The surface this antibody covered on small nuclear ribonucleoprotein G, from the Dikarya fungi, was a patch of beta strands, a loop with exposed isoleucine and phenylalanine side chains, and a helical stretch near the amino terminus. Charged and polar residues lay among the hydrophobic ones.

The target sequence: MSKAAAPDLKKYLDKQVFVQLNGSRKVYGVLRGYDIFLNIVVEDAYEEKSTGEKAPIGSAAIRGNSVIMIEALDKIA

The starting binder, an antibody Fv: VH: QVQLQESGPGLVKPSQTLSLTCSFSGFSLSTSYVDLGWIRQPSGKGLEWLAHIGFFGIKAYNPSLKSRLTISKDTSKNQVSLKITSVTAADTAVYFCARFDGSDMGYDSWGQGTLVTVSS VL: DIQMTQSTSSLSASVGDRVTITCRASQSISGYLNWYQQKPGKAVKLLIYWADSLHSGVPSRFSGSGSGTDYTLTISSLQQEDFATYFCQQTYDTILTFGQGTKLEIK

Computed backbone of the complex, before any changes:
């Protein structure tokens, strides 16, 4: 994920988010942090499997280059 | 209360390696999602960014100083360090460490700075 | 590298004046722009982040604006304690860069 593709991560902080990853992987959780390289931390996270099963994974640290898209599931301002 | 404190040699001879350490209180590198950076300021000049280390340990360096820089962190000691090899008089400056908070995307806490003079 | 230019190196003003300091980036930085205040003998302070967001504890007379390549810091009614050097910084790139600084002096 480049800064040009995700210029406004601050709106997603402390919100329930959906994160689409490389390799068709899907993660849900609460966005708690990101760094200057756009690596992110999601807490209370689940990975959605291809069957629709959501496997809890706790806190997940996700490398920015693995993120295709972030979508807010909560209302954002 | 967040505080950062730089520690350095004061005086370094040309061609030697300059080693700087920044110690923190009021937050922990092991539990915080923060980055750390080093910035310097020669007397009467502007701020020059030197290096940055992310909370995952990924590093970025000012390309104008080429490969002379090494940033590292020690989470057990709650410290970040900078080394500058092969120093010259051009490396004389006040050196600052600073905490970078991703939610602000900015250096939100700075140390007071430490003067390093490179002289024979 | 993204070059940050503060075209004015020093500026004289009086208490009560409205002051504007400008900063230009060599390419669009999409609002990834910070403002810092530096006084001799003091820790540098973050004033504005994300172009227009006021950092905690910073007086409301400070404001930021701009987009793309052109950004401004405004002090609406200058106070004695605001005489300092002001730096912009882009955080769009992982290679961070500061402007050269604008020194605000008492007239």
């Amino acid at each position: 994920m480049s800064k040009a593709a995700a210029p406004d991560l601050k709106k997603y902080l402390d919100k329930q988010v959906f994160v689409q990853l490389n390799g068709s992987r899907k993660v849900y959780g609460v966005l708690r942090g990101y760094d200057i390289f756009l690596n992110i931390v999601v807490e209370d996270a689940y990975e959605e499997k291809s069957t629709g099963e959501k496997a809890p994974i706790g806190s997940a640290a996700i490398r920015g280059n693995s993120v295709i898209m972030i979508e807010a599931l909560d209302k954002i301002a | 209360q967040v505080q950062l404190q730089e520690s350095g040699p004061g005086l370094v001879k040309p061609s030697q390696t300059l080693s700087l350490t920044c110690s923190f209180s009021g937050f922990s590198l092991s539990t915080s999602y923060v980055d750390l950076g080093w910035i310097r300021q020669p007397s009467g000049k502007g701020l020059e960014w030197l290096a940055h280390i992310g909370f995952f340990g990924i590093k970025a360096y000012n390309p104008s100083l080429k490969s002379r820089l090494t940033i590292s962190k020690d989470t057990s000691k709650n410290q970040v360090s900078l080394k500058i090899t092969s120093v010259t008089a051009a490396d004389t400056a006040v050196y600052f460490c600073a905490r970078f908070d991703g939610s602000d995307m900015g250096y939100d806490s700075w140390g007071q700075g430490t003067l390093v003079t490179v002289s024979s | 590298d993204i070059q940050m230019t503060q075209s004015t190196s020093s500026l004289s003003a009086s208490v009560g004046d409205r002051v504007t300091i400008t900063c230009r980036a060599s390419q669009s930085i999409s609002g990834y722009l910070n403002w810092y205040q530096q006084k001799p003998g003091k820790a540098v302070k973050l004033l504005i982040y994300w172009a227009d967001s006021l950092h905690s504890g910073v007086p409301s007379r400070f404001s930021g604006s701009g987009s793309g390549t052109d950004y401004t810091l405004t002090i609406s009614s200058l106070q004695q304690e605001d005489f300092a050097t002001y730096f912009c910084q882009q955080t769009y790139d992982t290679i961070l860069t500061f402007g050269q600084g604008t020194k605000l002096e008492i007239k």

Binder residues carry H: for the heavy chain or L: for the light chain, numbered sequentially along each rather than by an antibody scheme, and target residues have no prefix. All structures and binding outcomes here were computer predictions, not measurements. Each mutant was built on the current lead, the best design up to that point.

Changing L:tyrosine 32 to tryptophan gave predicted binding equivalent to that of the starting design. The tyrosine, in CDR-L1, had rested against Lys3 and Pro7 and hydrogen bonded to the backbone of Ala6. Tryptophan kept only the Lys3 contact, and L:Tyr92 lost its backbone hydrogen bond to that lysine. Another aromatic ring seemed to serve despite these losses, but tyrosine stayed.

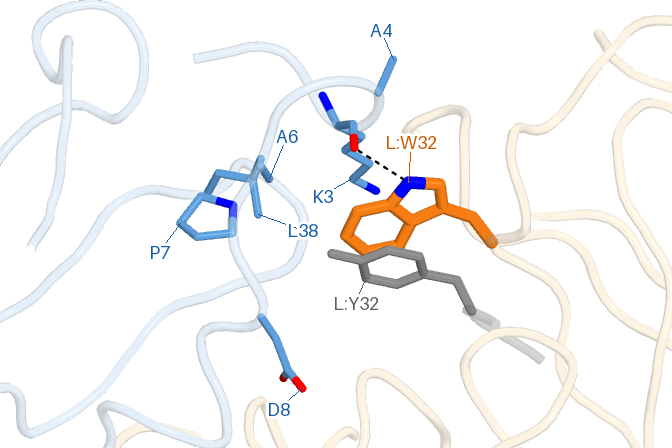
L:Tyrosine 32 to tryptophan near Lys3, Ala6 and Pro7, with the old side chain gray, the new one orange and target residues blue. Throughout, dashed lines are the polar contacts of just the one model drawn; the text follows the consensus of the predictions, so the two can differ.

With H:serine 103 to aspartate, the binder was predicted to rank below the current lead. This CDR-H3 serine had only grazed Lys10, Leu13 and Tyr34. The mutant could not be placed reliably on the target, so its contacts offered no explanation.

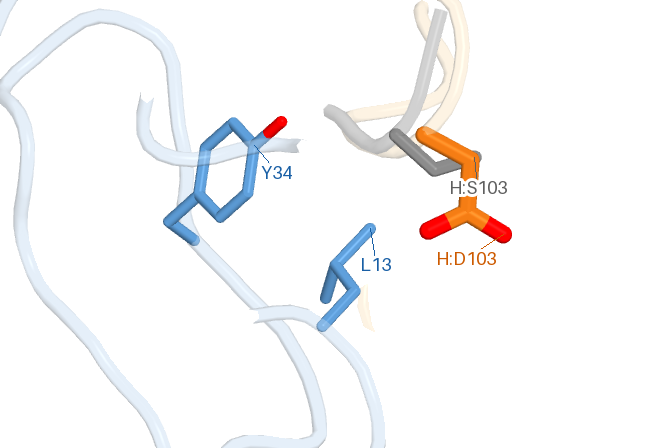
H:Serine 103 to aspartate, overlaid on the earlier design's pose beside Leu13 and Tyr34.

The affinity of the L:tryptophan 50 to tyrosine mutant was estimated to be close to that of the current lead. The large CDR-L2 ring had lain against Pro7, Asp8 and Lys10, whereas tyrosine merely brushed Asp8. That packing apparently contributed little at this stage, and the lead was unchanged.

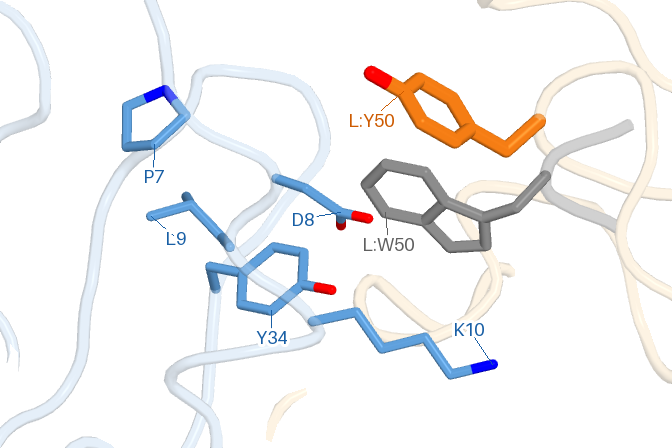
L:Tryptophan 50 to tyrosine, with Pro7, Asp8 and Lys10.

Together, H:isoleucine 58 to glutamate and L:leucine 96 to serine made predicted binding stronger than the current lead's. In CDR-H2, isoleucine had packed against Phe37 and Arg63. Glutamate still touched Phe37, but also hydrogen bonded to Asn39 and formed a salt bridge with Arg63. In CDR-L3, serine gave up the leucine's contact with Ile36. The new polar contacts were a plausible source of the gain, although neither substitution was tested alone. Both were carried forward.

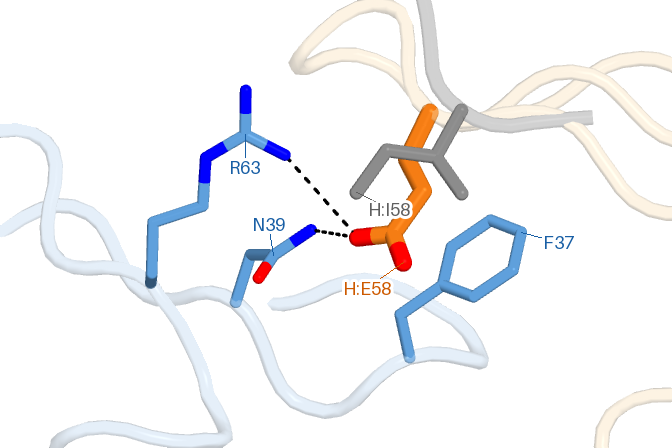
H:Isoleucine 58 to glutamate, with Phe37, Asn39 and Arg63.

With H:phenylalanine 55 to tyrosine, the binder was expected to fall below the current lead. The CDR-H2 phenylalanine had covered Gly33, Tyr34, Asp35 and Val41, while tyrosine made only glancing contact with Asp35. A hydroxyl needs extra room and a hydrogen bonding partner, and this snug site may have offered neither.

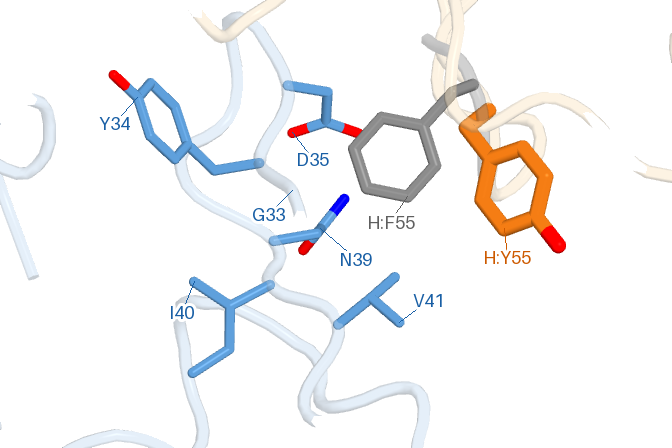
H:Phenylalanine 55 to tyrosine, with Gly33, Tyr34, Asp35 and Val41.

For the mutant combining H:phenylalanine 55 to tyrosine with H:glutamate 58 to proline, estimated affinity was far lower than that of the current lead. No dependable pose emerged. Tyrosine had already been unfavorable alone, and proline probably added to the damage by removing the glutamate's bonds to Asn39 and Arg63 and constraining the backbone.

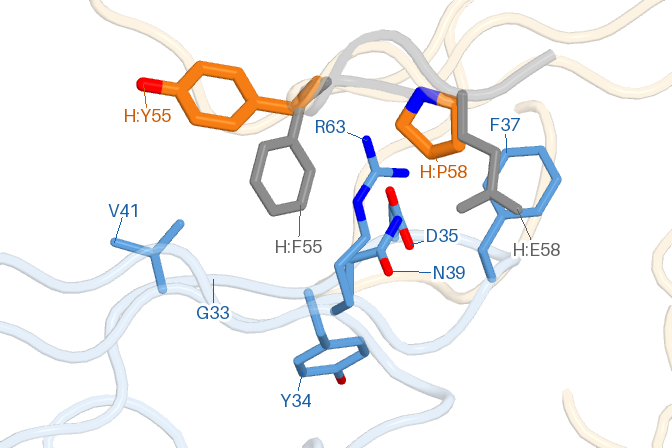
H:Phenylalanine 55 to tyrosine and H:glutamate 58 to proline, overlaid on the earlier pose near Tyr34, Phe37, Asn39 and Arg63.

Changing H:glutamate 58 to threonine gave weaker predicted binding than the current lead. Threonine preserved the Phe37 packing and the Asn39 hydrogen bond but no longer engaged Arg63. Elsewhere, H:Phe56 picked up Ile40 and L:Trp50 lost Lys10. The shorter side chain's failure to reach the arginine was a likely cost.

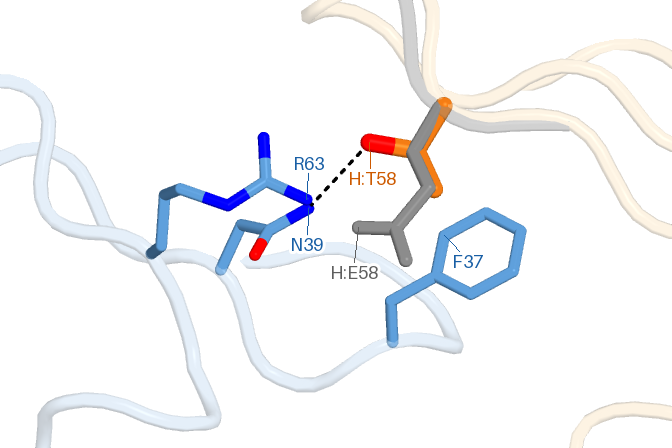
H:Glutamate 58 to threonine beside Phe37, Asn39 and Arg63.

With H:glutamate 58 to methionine, the binder was predicted to rank alongside the current lead. Methionine lay against Phe37 and Arg63 without the glutamate's polar bonds, and H:His52 lost touch with Phe37. The salt bridge therefore seemed replaceable, perhaps because a long, flexible side chain could settle along the arginine instead. Glutamate was retained.

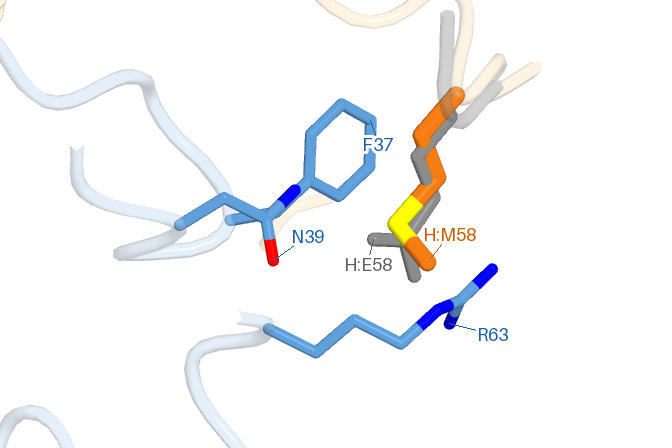
H:Glutamate 58 to methionine beside Phe37, Asn39 and Arg63.

The mutant pairing H:phenylalanine 55 to arginine with H:glutamate 58 to glycine had an estimated affinity far below the current lead's. Its placement was uncertain. It lacked both the ring that had covered Gly33 through Asp35 and the side chain that had reached Asn39 and Arg63, but the effects could not be separated.

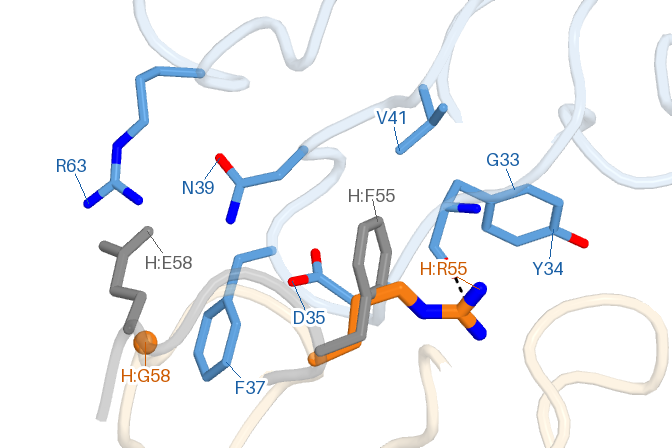
H:Phenylalanine 55 to arginine and H:glutamate 58 to glycine, with Gly33, Tyr34, Asp35, Asn39 and Arg63.

Changing L:aspartate 93 to glutamine left predicted binding equivalent to the current lead's. Either CDR-L3 residue only skimmed Lys3 and Ile36. Across the interface, H:Tyr33, H:Phe100 and H:Met105 gained packing, while H:Tyr33, H:Asp35 and H:Gly102 lost hydrogen bonds. These changes may have cancelled out, and the substitution was not kept.

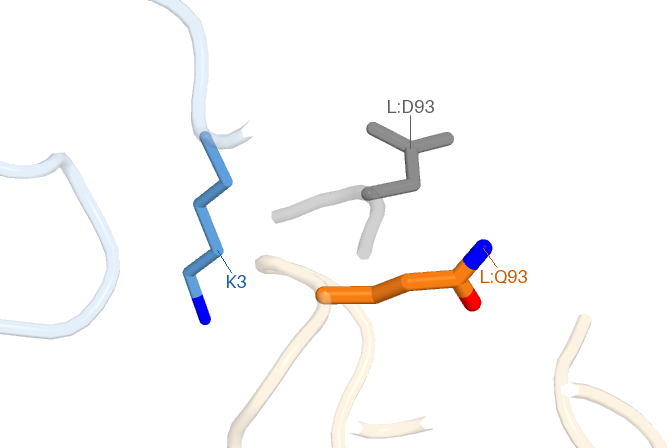
L:Aspartate 93 to glutamine near Lys3.

With H:glycine 54 to arginine, the binder was expected to rank far below the current lead. This CDR-H2 glycine had sat just within reach of the target's Asp35 and Phe37. The mutant yielded no trustworthy pose, but a bulky, charged side chain could well have crowded the target or distorted a loop that relied on glycine's flexibility.

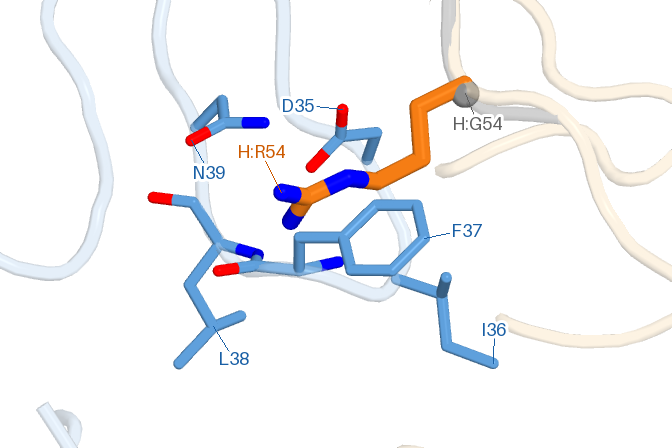
H:Glycine 54 to arginine, overlaid on the earlier pose near the target's Asp35, Phe37 and Asn39.

The affinity of the H:glycine 106 to alanine mutant was estimated to be higher than that of the current lead. Neither residue made lasting contact with the target, so direct interactions did not explain the gain. Alanine allows fewer backbone conformations and may have steadied CDR-H3. This mutant became the current lead.

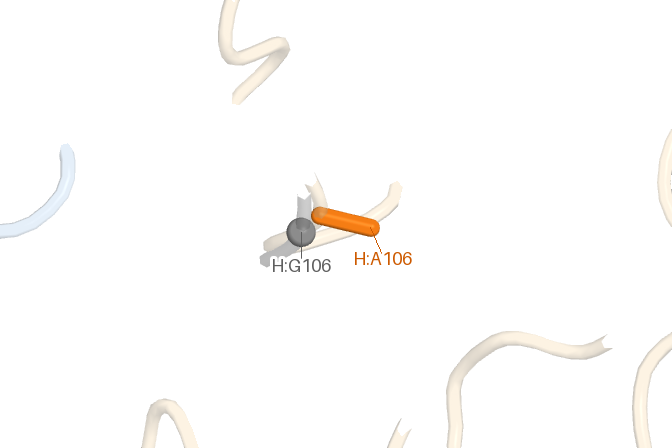
H:Glycine 106 to alanine, with no target residue close enough to draw.

Changing L:tyrosine 32 to lysine weakened predicted binding relative to the current lead. Tyrosine had packed against Lys3, Ala6 and Pro7 and hydrogen bonded to the backbones of Lys3 and Ala6. Lysine found no stable contact, and H:Glu58 ended up near the like-charged Asp35 of the target. Since tryptophan had been tolerated, this lysine-bearing helix seemed to prefer an aromatic face to another positive charge.

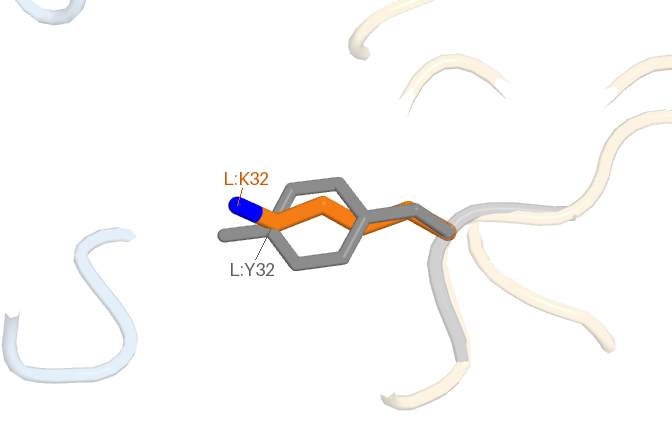
L:Tyrosine 32 to lysine, with the earlier binder overlaid on the new pose and no target residue close enough to draw.

With L:threonine 91 to tyrosine, the binder was predicted to place below the current lead. The backbone hydrogen bond between this CDR-L3 position and Lys3 disappeared, as did that of neighboring L:Tyr92, and the new ring hardly reached Ile36. H:Glu58 again approached the target's Asp35. The extra bulk may have disturbed how the loop met the helix.

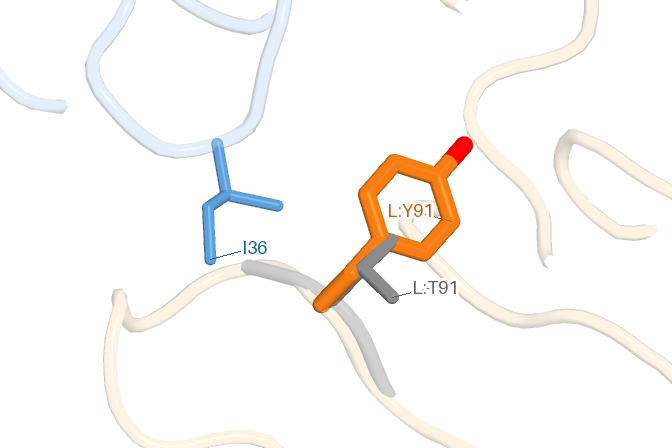
L:Threonine 91 to tyrosine near Ile36, with the earlier binder overlaid on the new pose.

For H:aspartate 35 to phenylalanine combined with L:tyrosine 32 to glutamate, estimated affinity was far lower than the current lead's. The CDR-H1 aspartate had sat against the target's Asp35, a like charge, but had also hydrogen bonded to the Ile36 backbone. Phenylalanine could not supply that bond, and glutamate removed the ring facing the helix. With no reliable pose, neither substitution could be singled out.

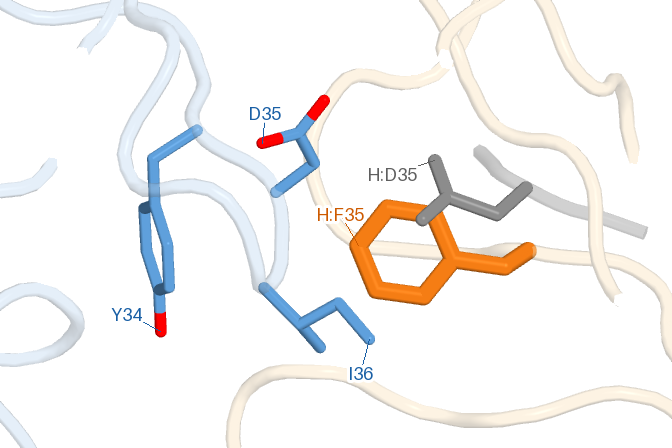
H:Aspartate 35 to phenylalanine, with the target's Tyr34, Asp35 and Ile36.

Together, H:glutamate 58 to tryptophan and L:threonine 94 to valine gave weaker modelled binding than the current lead. Tryptophan touched Phe37 and Arg63 without the polar bonds, and H:His52 lost its Phe37 contact. Valine, in CDR-L3, kept Phe37 and added Ile36. Methionine had made the same trade as tryptophan without penalty, so the cost may have come from the rigid ring, the valine or both.

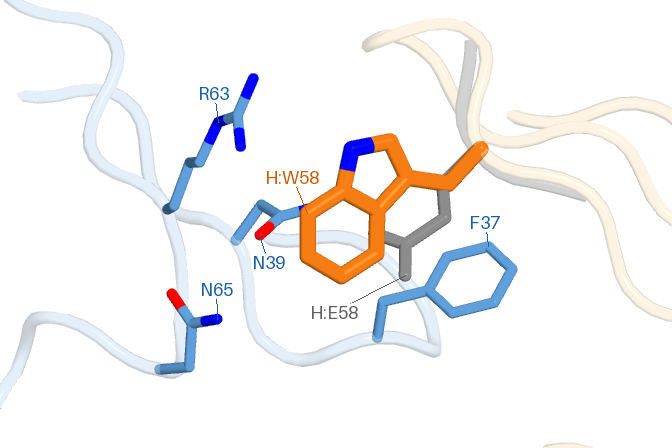
H:Glutamate 58 to tryptophan, with Phe37, Asn39, Arg63 and Asn65.

With H:glycine 102 to methionine, the binder was predicted to rank far above the current lead. This CDR-H3 glycine had offered only a backbone hydrogen bond to Tyr34. Methionine bonded to Tyr34 backbone to backbone and also packed across Gly33, Tyr34 and Asp35. The pose shifted, and H:Tyr33 left Arg32, Gly33 and Glu43 to lie against Ser59 and Ala60, hydrogen bonding to the Ser59 backbone. A pliable hydrophobic side chain probably suited the open space over Gly33, though the rearrangement may also have helped. The substitution was kept.

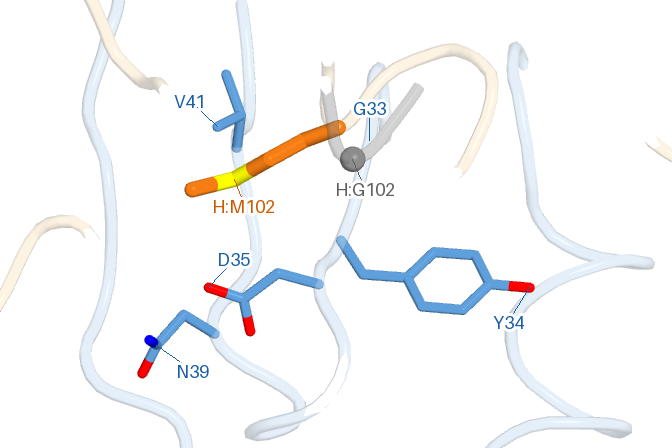
H:Glycine 102 to methionine near Gly33, Tyr34 and Asp35, with the earlier binder overlaid on the new pose.

The affinity of the H:phenylalanine 55 to isoleucine mutant was estimated to be close to the current lead's. In the shifted pose, phenylalanine had packed only against Ala61. Isoleucine lightly touched Asp35, Asn39 and Ala61, while H:Met102 spread onto Asn39, Ile40 and Val41. The methionine had apparently taken over much of the ring's earlier role. The lead stayed as it was.

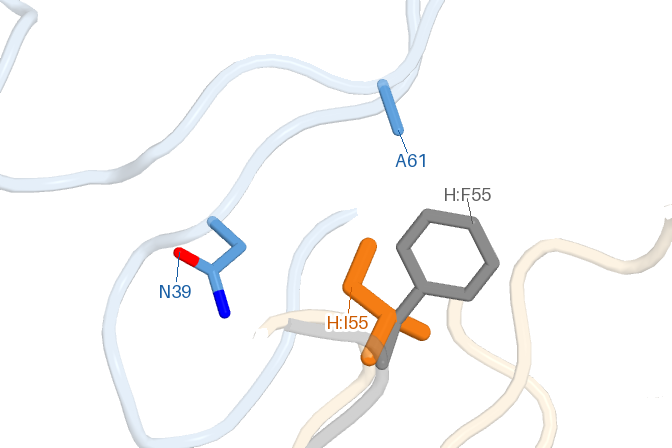
H:Phenylalanine 55 to isoleucine, with Asn39 and Ala61.

The best design overall carried H:isoleucine 58 to glutamate, H:glycine 102 to methionine, H:glycine 106 to alanine and L:leucine 96 to serine. It was predicted to bind far better than the starting design, and its interface was modelled with confidence.

Its sequence: VH: QVQLQESGPGLVKPSQTLSLTCSFSGFSLSTSYVDLGWIRQPSGKGLEWLAHIGFFGEKAYNPSLKSRLTISKDTSKNQVSLKITSVTAADTAVYFCARFDMSDMAYDSWGQGTLVTVSS VL: DIQMTQSTSSLSASVGDRVTITCRASQSISGYLNWYQQKPGKAVKLLIYWADSLHSGVPSRFSGSGSGTDYTLTISSLQQEDFATYFCQQTYDTISTFGQGTKLEIK

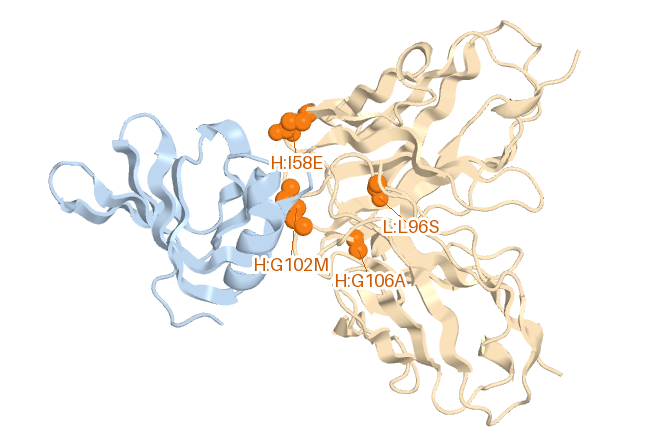
The final complex, with the target pale blue, the binder pale orange and side chains that differ from the start as orange spheres.

Above all, the predictions favored covering the target's Gly33 to Asp35 strand with a flexible hydrophobic side chain and a backbone hydrogen bond, as H:Met102 did. In the final model, H:Met105, H:His52 and H:Ala60 covered the adjoining Ile36 and Phe37 loop, H:Tyr33 and H:Phe56 lay along Ser59 to Arg63, and the aromatic L:Tyr32 and L:Trp50 met Tyr34. At H:58, the predictions preferred a long, flexible residue, glutamate or methionine, and the final glutamate held Phe37 and Asn39 without its earlier salt bridge. They also favored alanine over glycine at H:106 and a nonpolar side chain at H:55.

The substitutions they disfavored individually were arginine at H:54, tyrosine at H:55 or L:91, threonine at H:58, aspartate at H:103 and lysine at L:32. Proline, glycine or tryptophan at H:58 and phenylalanine at H:35 were tried only in pairs, so the predicted case against them was less direct.